The target is a DUF1659 domain-containing protein from Bacillaceae: MAQTILIDRQLRLVYDLGLNKEGKQVFKSKTYSNVKPAADSDQLMAAALILSGLQQYPLFAAERLDVNEIQN

The starting design is a 77-residue minibinder: MDEIEKKVVRELAKKTGLSEEIVEALFAVFDLIAEDPESMIEQVIDTLANYFSKKRNMPEEEALEEIKEVFEKVENQ

The predicted pose of the binder on its target:
């Protein structure tokens, strides 16, 4: 029977860079790996807000990404 | 927070131009979300190096070395 095993949890912050010179919306992301599995949404959002304050672009989204391996 | 951590925070704030409160918040954030202390320290260093690199318009590798030097100097005291 196959199993899904969490191998990494990541916090991805997406920043809105506005329009480029061709008028297209540009986003930039920063990903933090090795996040505790026990970190909840409040903790992740608090982290996102503090980390976003270190750069000039507005935070567009804070995303939790889970990397899972499927094993037999 | 112990005396060594307080010295690190103070020296990093001086180096980067960030307030001690912001530097403390970074340590707290990564302590909260990182899996282990080594990962926490690496993420603090990488975050500050990226900030410092952009602030000073220098290569990120050079900024990384300057941030690491702060840790080394404080640990040797």

The site has two parts. A target helix presents a mostly nonpolar surface through Ala47, Ile50, Leu51 and Leu54, and a neighboring strand and loop run from target Tyr32 to Lys36. The binder meets them mainly with helix 2, the following loop and helix 3.

All structures and binding effects described here are computed predictions, not measurements. Each step edits the binder and is compared with the working design, the best one so far.

## Step 1: positions 29 and 33

What do p.Val29Tyr and p.Ile33Tyr do in helix 2?

Result: The pair is computed to be unfavorable and is dropped. Binder Val29 lies against target Ala47, Ile50 and Leu51, while binder Ile33 touches target Ala47 and shares a backbone hydrogen bond with target Lys36. With both tyrosines, the binder cannot be placed reliably, perhaps because the rings crowd this close fit.

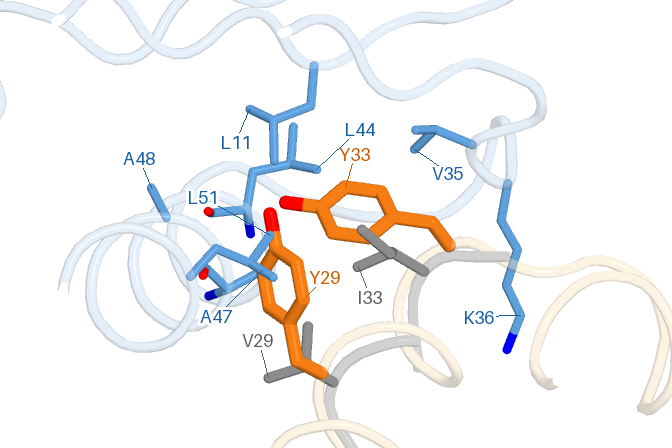
Edits p.Val29Tyr and p.Ile33Tyr are laid onto the earlier design's pose near target Lys36, Ala47 and Leu51, with old side chains gray, new ones orange and target residues blue. Here and below, any dashes link polar atoms that lie close in one sampled model; a bond that most other predictions lack is treated as absent in the text.

## Step 2: positions 32 and 51

How does p.Leu32Val in helix 2 fare with p.Tyr51Arg in helix 3?

Result: The computed effect is neutral, and neither is kept. Like leucine, binder Val32 touches target Gln43 and hydrogen-bonds through its backbone to target Lys36. Binder Arg51 trades tyrosine's packing on target Leu54 for a hydrogen bond to that residue's backbone, possibly an even exchange.

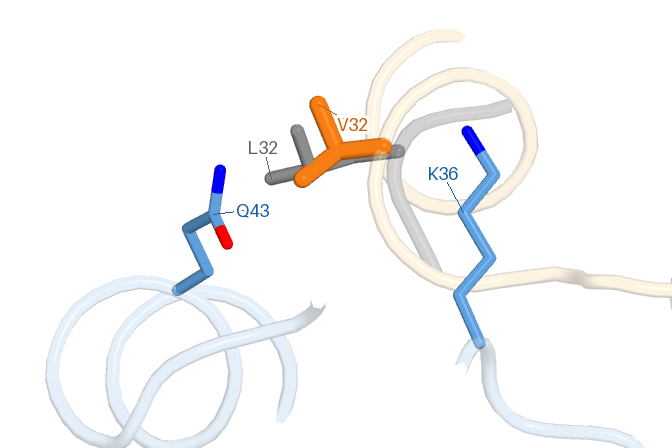
Edit p.Leu32Val is shown with target Lys36 and Gln43.

## Step 3: positions 26 and 32

What follows from p.Leu26Arg and p.Leu32Ile, both in helix 2?

Result: These edits are computed to be unfavorable and are discarded. Binder Leu26 normally rests on target Leu54, but the variant has no dependable pose. A charge on that greasy surface is the likelier problem, since position 32 has already tolerated valine, though neither edit is tested alone.

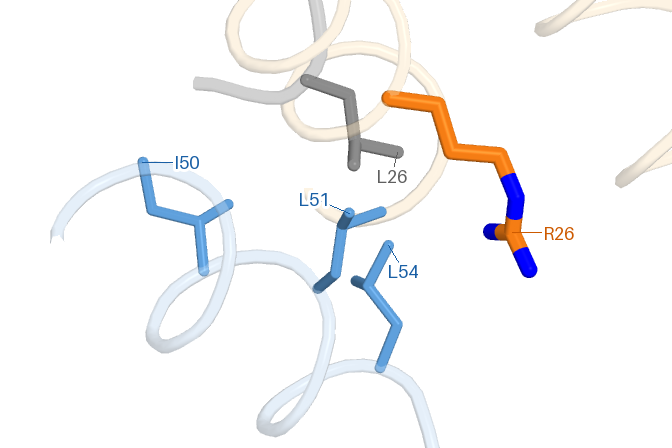
Edit p.Leu26Arg is shown with target Ile50, Leu51 and Leu54.

## Step 4: position 54

What does p.Lys54Val do in helix 3?

Result: It is computed to be favorable and joins the working design. Binder Lys54 sits near target Lys28, bringing positive charges together. Valine makes no lasting target contact, so the gain probably comes from removing repulsion.

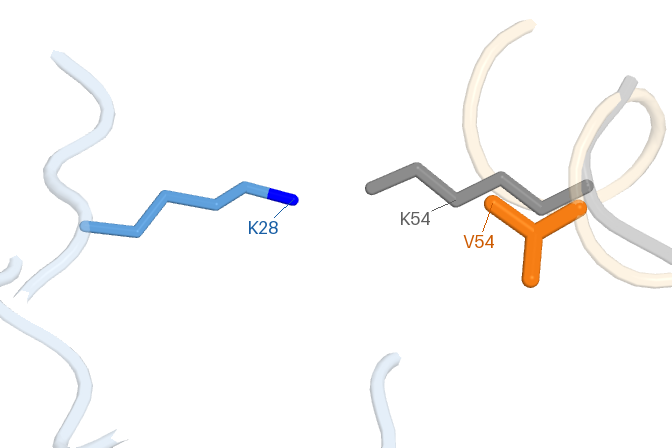
Edit p.Lys54Val is shown with target Lys28.

## Step 5: positions 29 and 51

How do p.Val29Leu and p.Tyr51Met fare together?

Result: The combination is computed to be unfavorable and is set aside. Binder Leu29 adds target Leu51 to valine's contacts, and binder Met51 still touches target Leu54. However, binder Leu18 loses target Leu54 and binder Ala25 loses target Ile50. The longer side chain at 29 may prop the helices apart, although methionine could contribute.

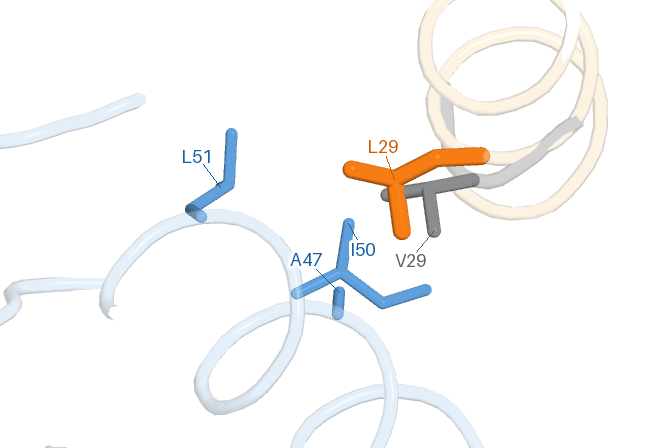
Edit p.Val29Leu is shown with target Ala47, Ile50 and Leu51.

## Step 6: position 29

What happens with p.Val29Ala?

Result: The edit is computed to be neutral and is not adopted. Alanine still reaches target Ala47 and Ile50, so a methyl group seems sufficient. Binder Ile33 gains target Val35 and Leu44, while binder Leu32 loses target Gln43 and binder Ser39 loses a hydrogen bond to target Asn34.

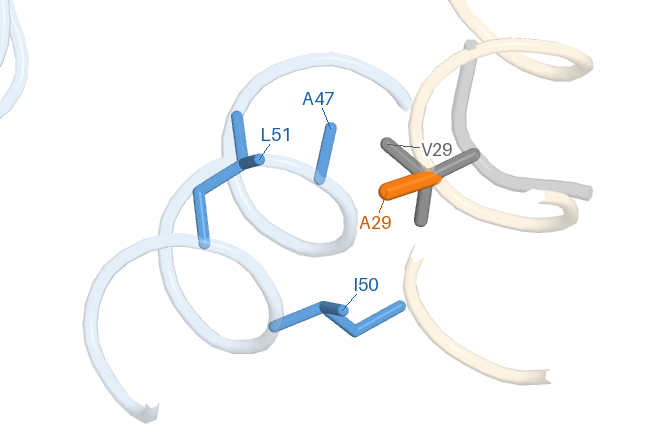
Edit p.Val29Ala is shown with target Ala47, Ile50 and Leu51.

## Step 7: positions 25 and 50

What comes of p.Ala25Lys in helix 2 with p.Asn50Thr in helix 3?

Result: Together they are computed to be favorable, and both carry forward. Binder Lys25 keeps alanine's contact with target Ile50, plausibly through its nonpolar stem. Binder position 50 has no persistent contact before or after. A new salt bridge between binder Asp46 and target Lys30 may explain the gain, which cannot be assigned to either edit.

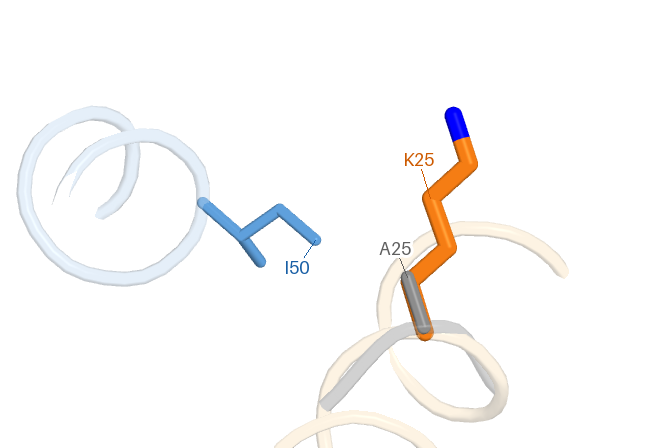
Edit p.Ala25Lys is shown with target Ile50.

## Step 8: positions 34 and 43

What do p.Ala34Leu in the loop and p.Gln43Ile in helix 3 do?

Result: The predicted effect is neutral, so the working design stands. Binder Ala34 only grazes target Asn34 and Lys36, whereas leucine packs against target Val35. Binder Ile43 keeps glutamine's contact with target Tyr32 but cannot make its hydrogen bond to the target Ser33 backbone. Other contacts grow along the target loop and recede from its helix, perhaps canceling out.

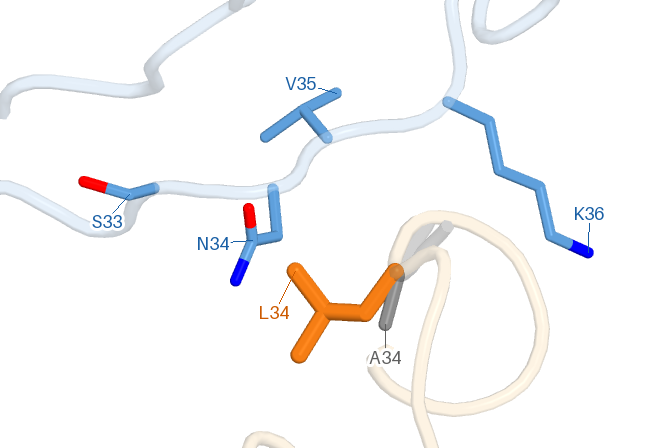
Edit p.Ala34Leu is shown with target Ser33, Asn34, Val35 and Lys36.

## Step 9: position 18

How does p.Leu18Phe fare in the loop before helix 2?

Result: This edit is computed to be unfavorable and is left out. Binder Leu18 touches target Leu54, but phenylalanine finds no stable partner. Binder Lys25 also loses target Ile50, and new contacts elsewhere do not compensate. The flat ring seems to fit less well than branched leucine.

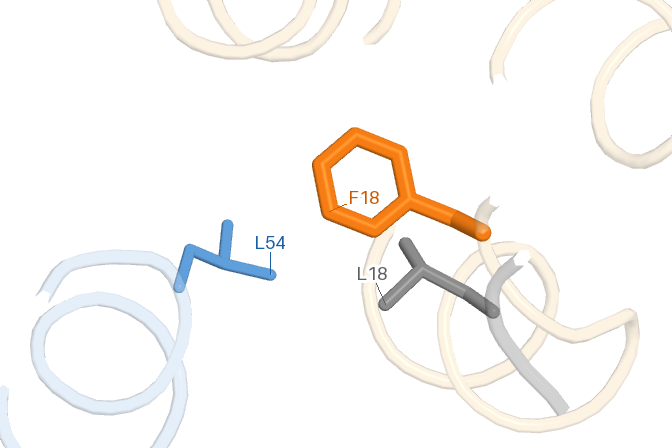
Edit p.Leu18Phe is shown with target Leu54.

## Step 10: position 34

What does p.Ala34Tyr do?

Result: Tyrosine is computed to be favorable here and is retained. Where alanine makes only glancing contact, binder Tyr34 lies against target Asn34 and hydrogen-bonds to the target Ser33 backbone. A broad ring with a polar tip appears to suit this strand edge, even though binder Asp31 and Ile33 lose some contacts.

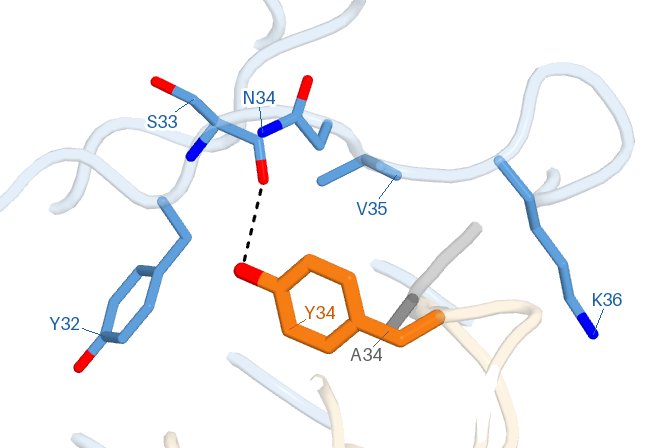
Edit p.Ala34Tyr is shown with target Tyr32 through Lys36.

## Step 11: positions 29 and 47

What follows from p.Val29Met with p.Thr47Trp in helix 3?

Result: The pair is computed to be strongly unfavorable and is abandoned. Binder Val29 fits against target Ala47 and Ile50, while binder Thr47 just brushes target Tyr32, Leu51 and Leu54. With both enlarged, no trustworthy binding arrangement emerges. Either edit could overfill the space.

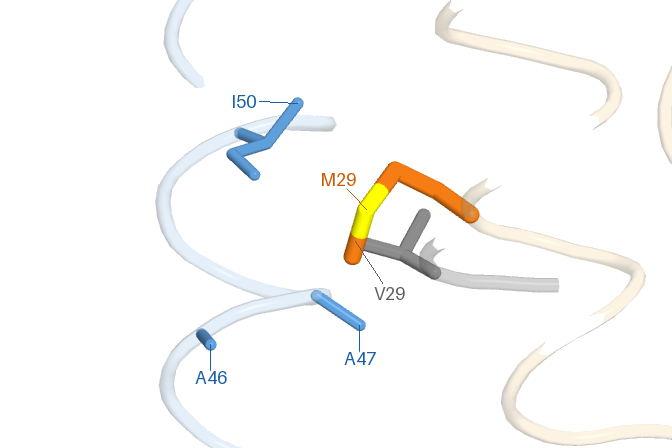
Edit p.Val29Met is shown with target Ala46, Ala47 and Ile50.

## Step 12: positions 29 and 33

How does p.Val29Ala fare alongside p.Ile33Leu?

Result: The two are computed to be favorable and enter the working design. Binder Ala29 holds target Ala47 and Ile50. Binder Leu33 keeps isoleucine's contact with target Val35 and backbone bond to target Lys36, and adds target Leu11 and Ala47. Leucine's shape may fill this nonpolar recess better. Alanine alone was neutral earlier, which points toward leucine, but the edits may cooperate.

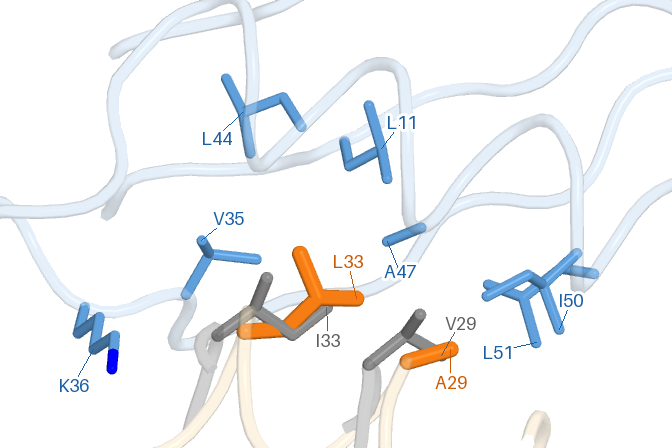
Edits p.Ile33Leu and p.Val29Ala are shown with target Leu11, Val35, Lys36, Ala47 and Ile50.

## Step 13: position 18

What does p.Leu18Phe do in this updated design?

Result: Once more it is computed to be unfavorable and is dropped. The ring again loses leucine's contact with target Leu54. Binder Ile22 picks up that residue, apparently without making good the loss.

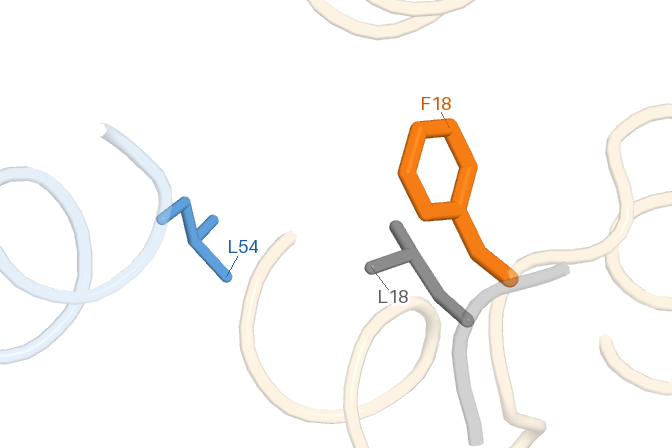
Edit p.Leu18Phe is shown with target Leu54.

## Step 14: position 30

What happens with p.Phe30Leu in helix 2?

Result: The computed outcome is essentially unchanged, and phenylalanine stays. Binder Phe30 spans target Tyr32 and Leu51, while leucine reaches only the latter. Binder Thr47 gains target Leu54 as binder Tyr34 loses target Val35. Nonpolar character seems to matter more here than a ring.

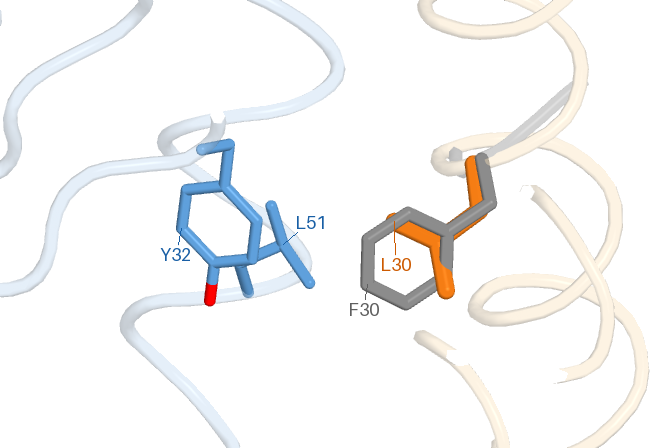
Edit p.Phe30Leu is shown with target Tyr32 and Leu51.

## Step 15: positions 26 and 35

What comes of p.Leu26Phe with the loop edit p.Glu35Val?

Result: They are computed to be strongly unfavorable, and neither is kept. Binder Phe26 touches target Leu51 as well as Leu54, but binder Lys25 loses target Ile50. Binder Val35 still touches target Lys36 without glutamate's complementary charge. Crowding or lost attraction may contribute, though the contacts do not explain so large a drop.

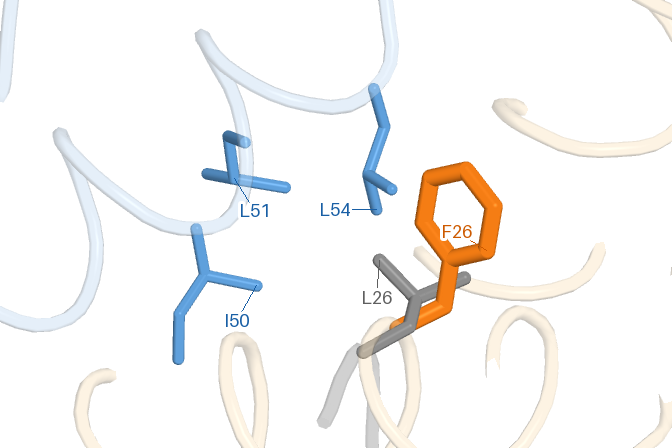
Edit p.Leu26Phe is shown with target Ile50, Leu51 and Leu54.

## Step 16: positions 46 and 60

What do p.Asp46Glu in helix 3 and p.Glu60Tyr in helix 4 do?

Result: The pair is computed to be neutral and is not carried forward. Binder Glu46 preserves aspartate's salt bridge to target Lys30, so either acid seems adequate. Neither residue at binder position 60 engages the target consistently.

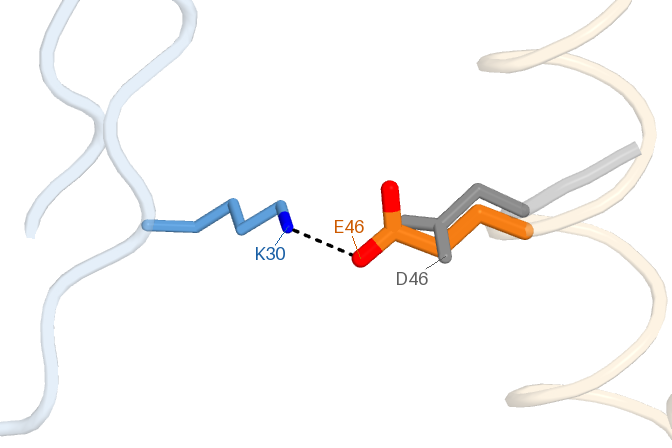
Edit p.Asp46Glu is shown with target Lys30.

## Step 17: position 34

How does p.Tyr34Asp fare?

Result: Aspartate is computed to be unfavorable, so tyrosine remains. Binder Asp34 only skims target Asn34 and Lys36, giving up the bond to target Ser33 and the packing on target Asn34 and Val35. It probably lacks the reach, and a new salt bridge from binder Asp31 to target Lys36 does not compensate.

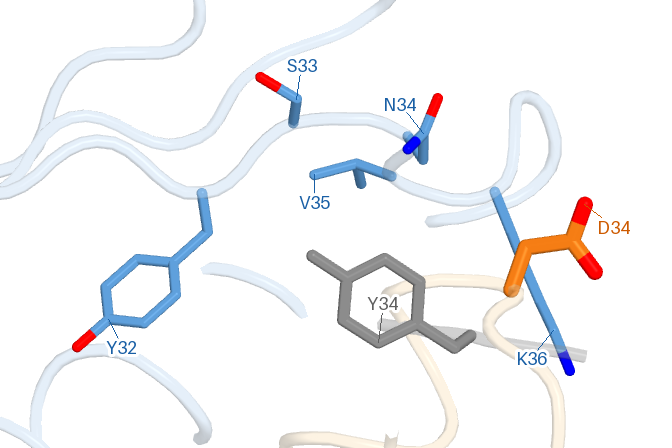
Edit p.Tyr34Asp is shown with target Tyr32 through Lys36.

## Step 18: positions 7 and 15

What follows from p.Lys7Arg and p.Lys15Arg in helix 1?

Result: Both together are computed to be neutral and are left out. They preserve charge at binder positions that have no sustained target contact before or after.

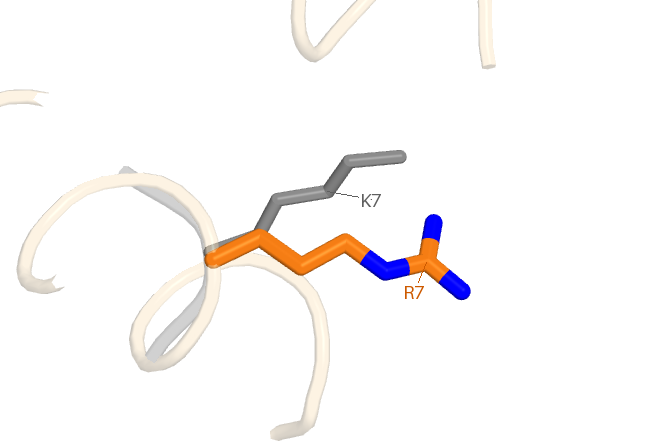
Edit p.Lys7Arg is shown, with no target residue close enough to draw.

## The final design

The best design comes from step 12: MDEIEKKVVRELAKKTGLSEEIVEKLFAAFDLLYEDPESMIEQVIDTLATYFSVKRNMPEEEALEEIKEVFEKVENQ

It carries p.Ala25Lys, p.Val29Ala, p.Ile33Leu, p.Ala34Tyr, p.Asn50Thr and p.Lys54Val. It is computed to be far more favorable than the start, with a confidently predicted interface.

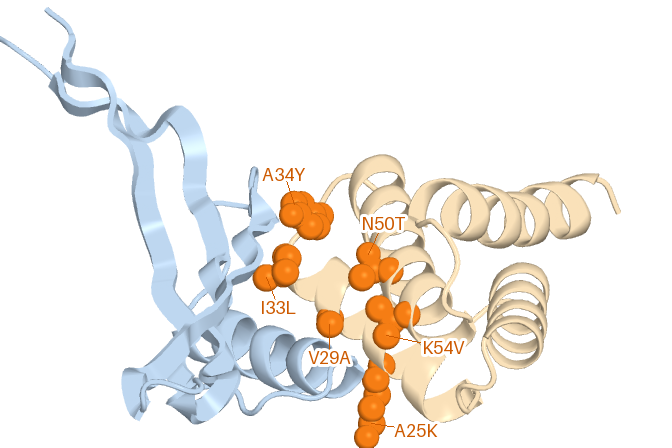
The whole final complex shows the target in pale blue, the binder in pale orange and side chains that differ from the start as orange spheres.

## What this target wants

Against the target helix, the predictions favor close nonpolar packing. Binder leucines at 18 and 26 cover target Leu54, alanine or valine at 29 faces target Ala47 and Ile50, and phenylalanine or leucine at 30 meets target Leu51. Binder Lys25 also rests on target Ile50.

Along the strand and loop, they favor binder Leu33, which reaches target Leu11, Val35 and Ala47 while its backbone bonds to target Lys36, and binder Tyr34, which combines packing with a hydrogen bond to target Ser33. The favored design also places an acid at binder 46 opposite target Lys30 and an uncharged residue at binder 54 near target Lys28.

The predictions disfavor phenylalanine at binder 18, aspartate at 34 and lysine at 54. From paired edits only, they also caution against side chains larger than valine at binder 29, arginine or phenylalanine at 26, tyrosine at 33, valine at 35 and tryptophan at 47.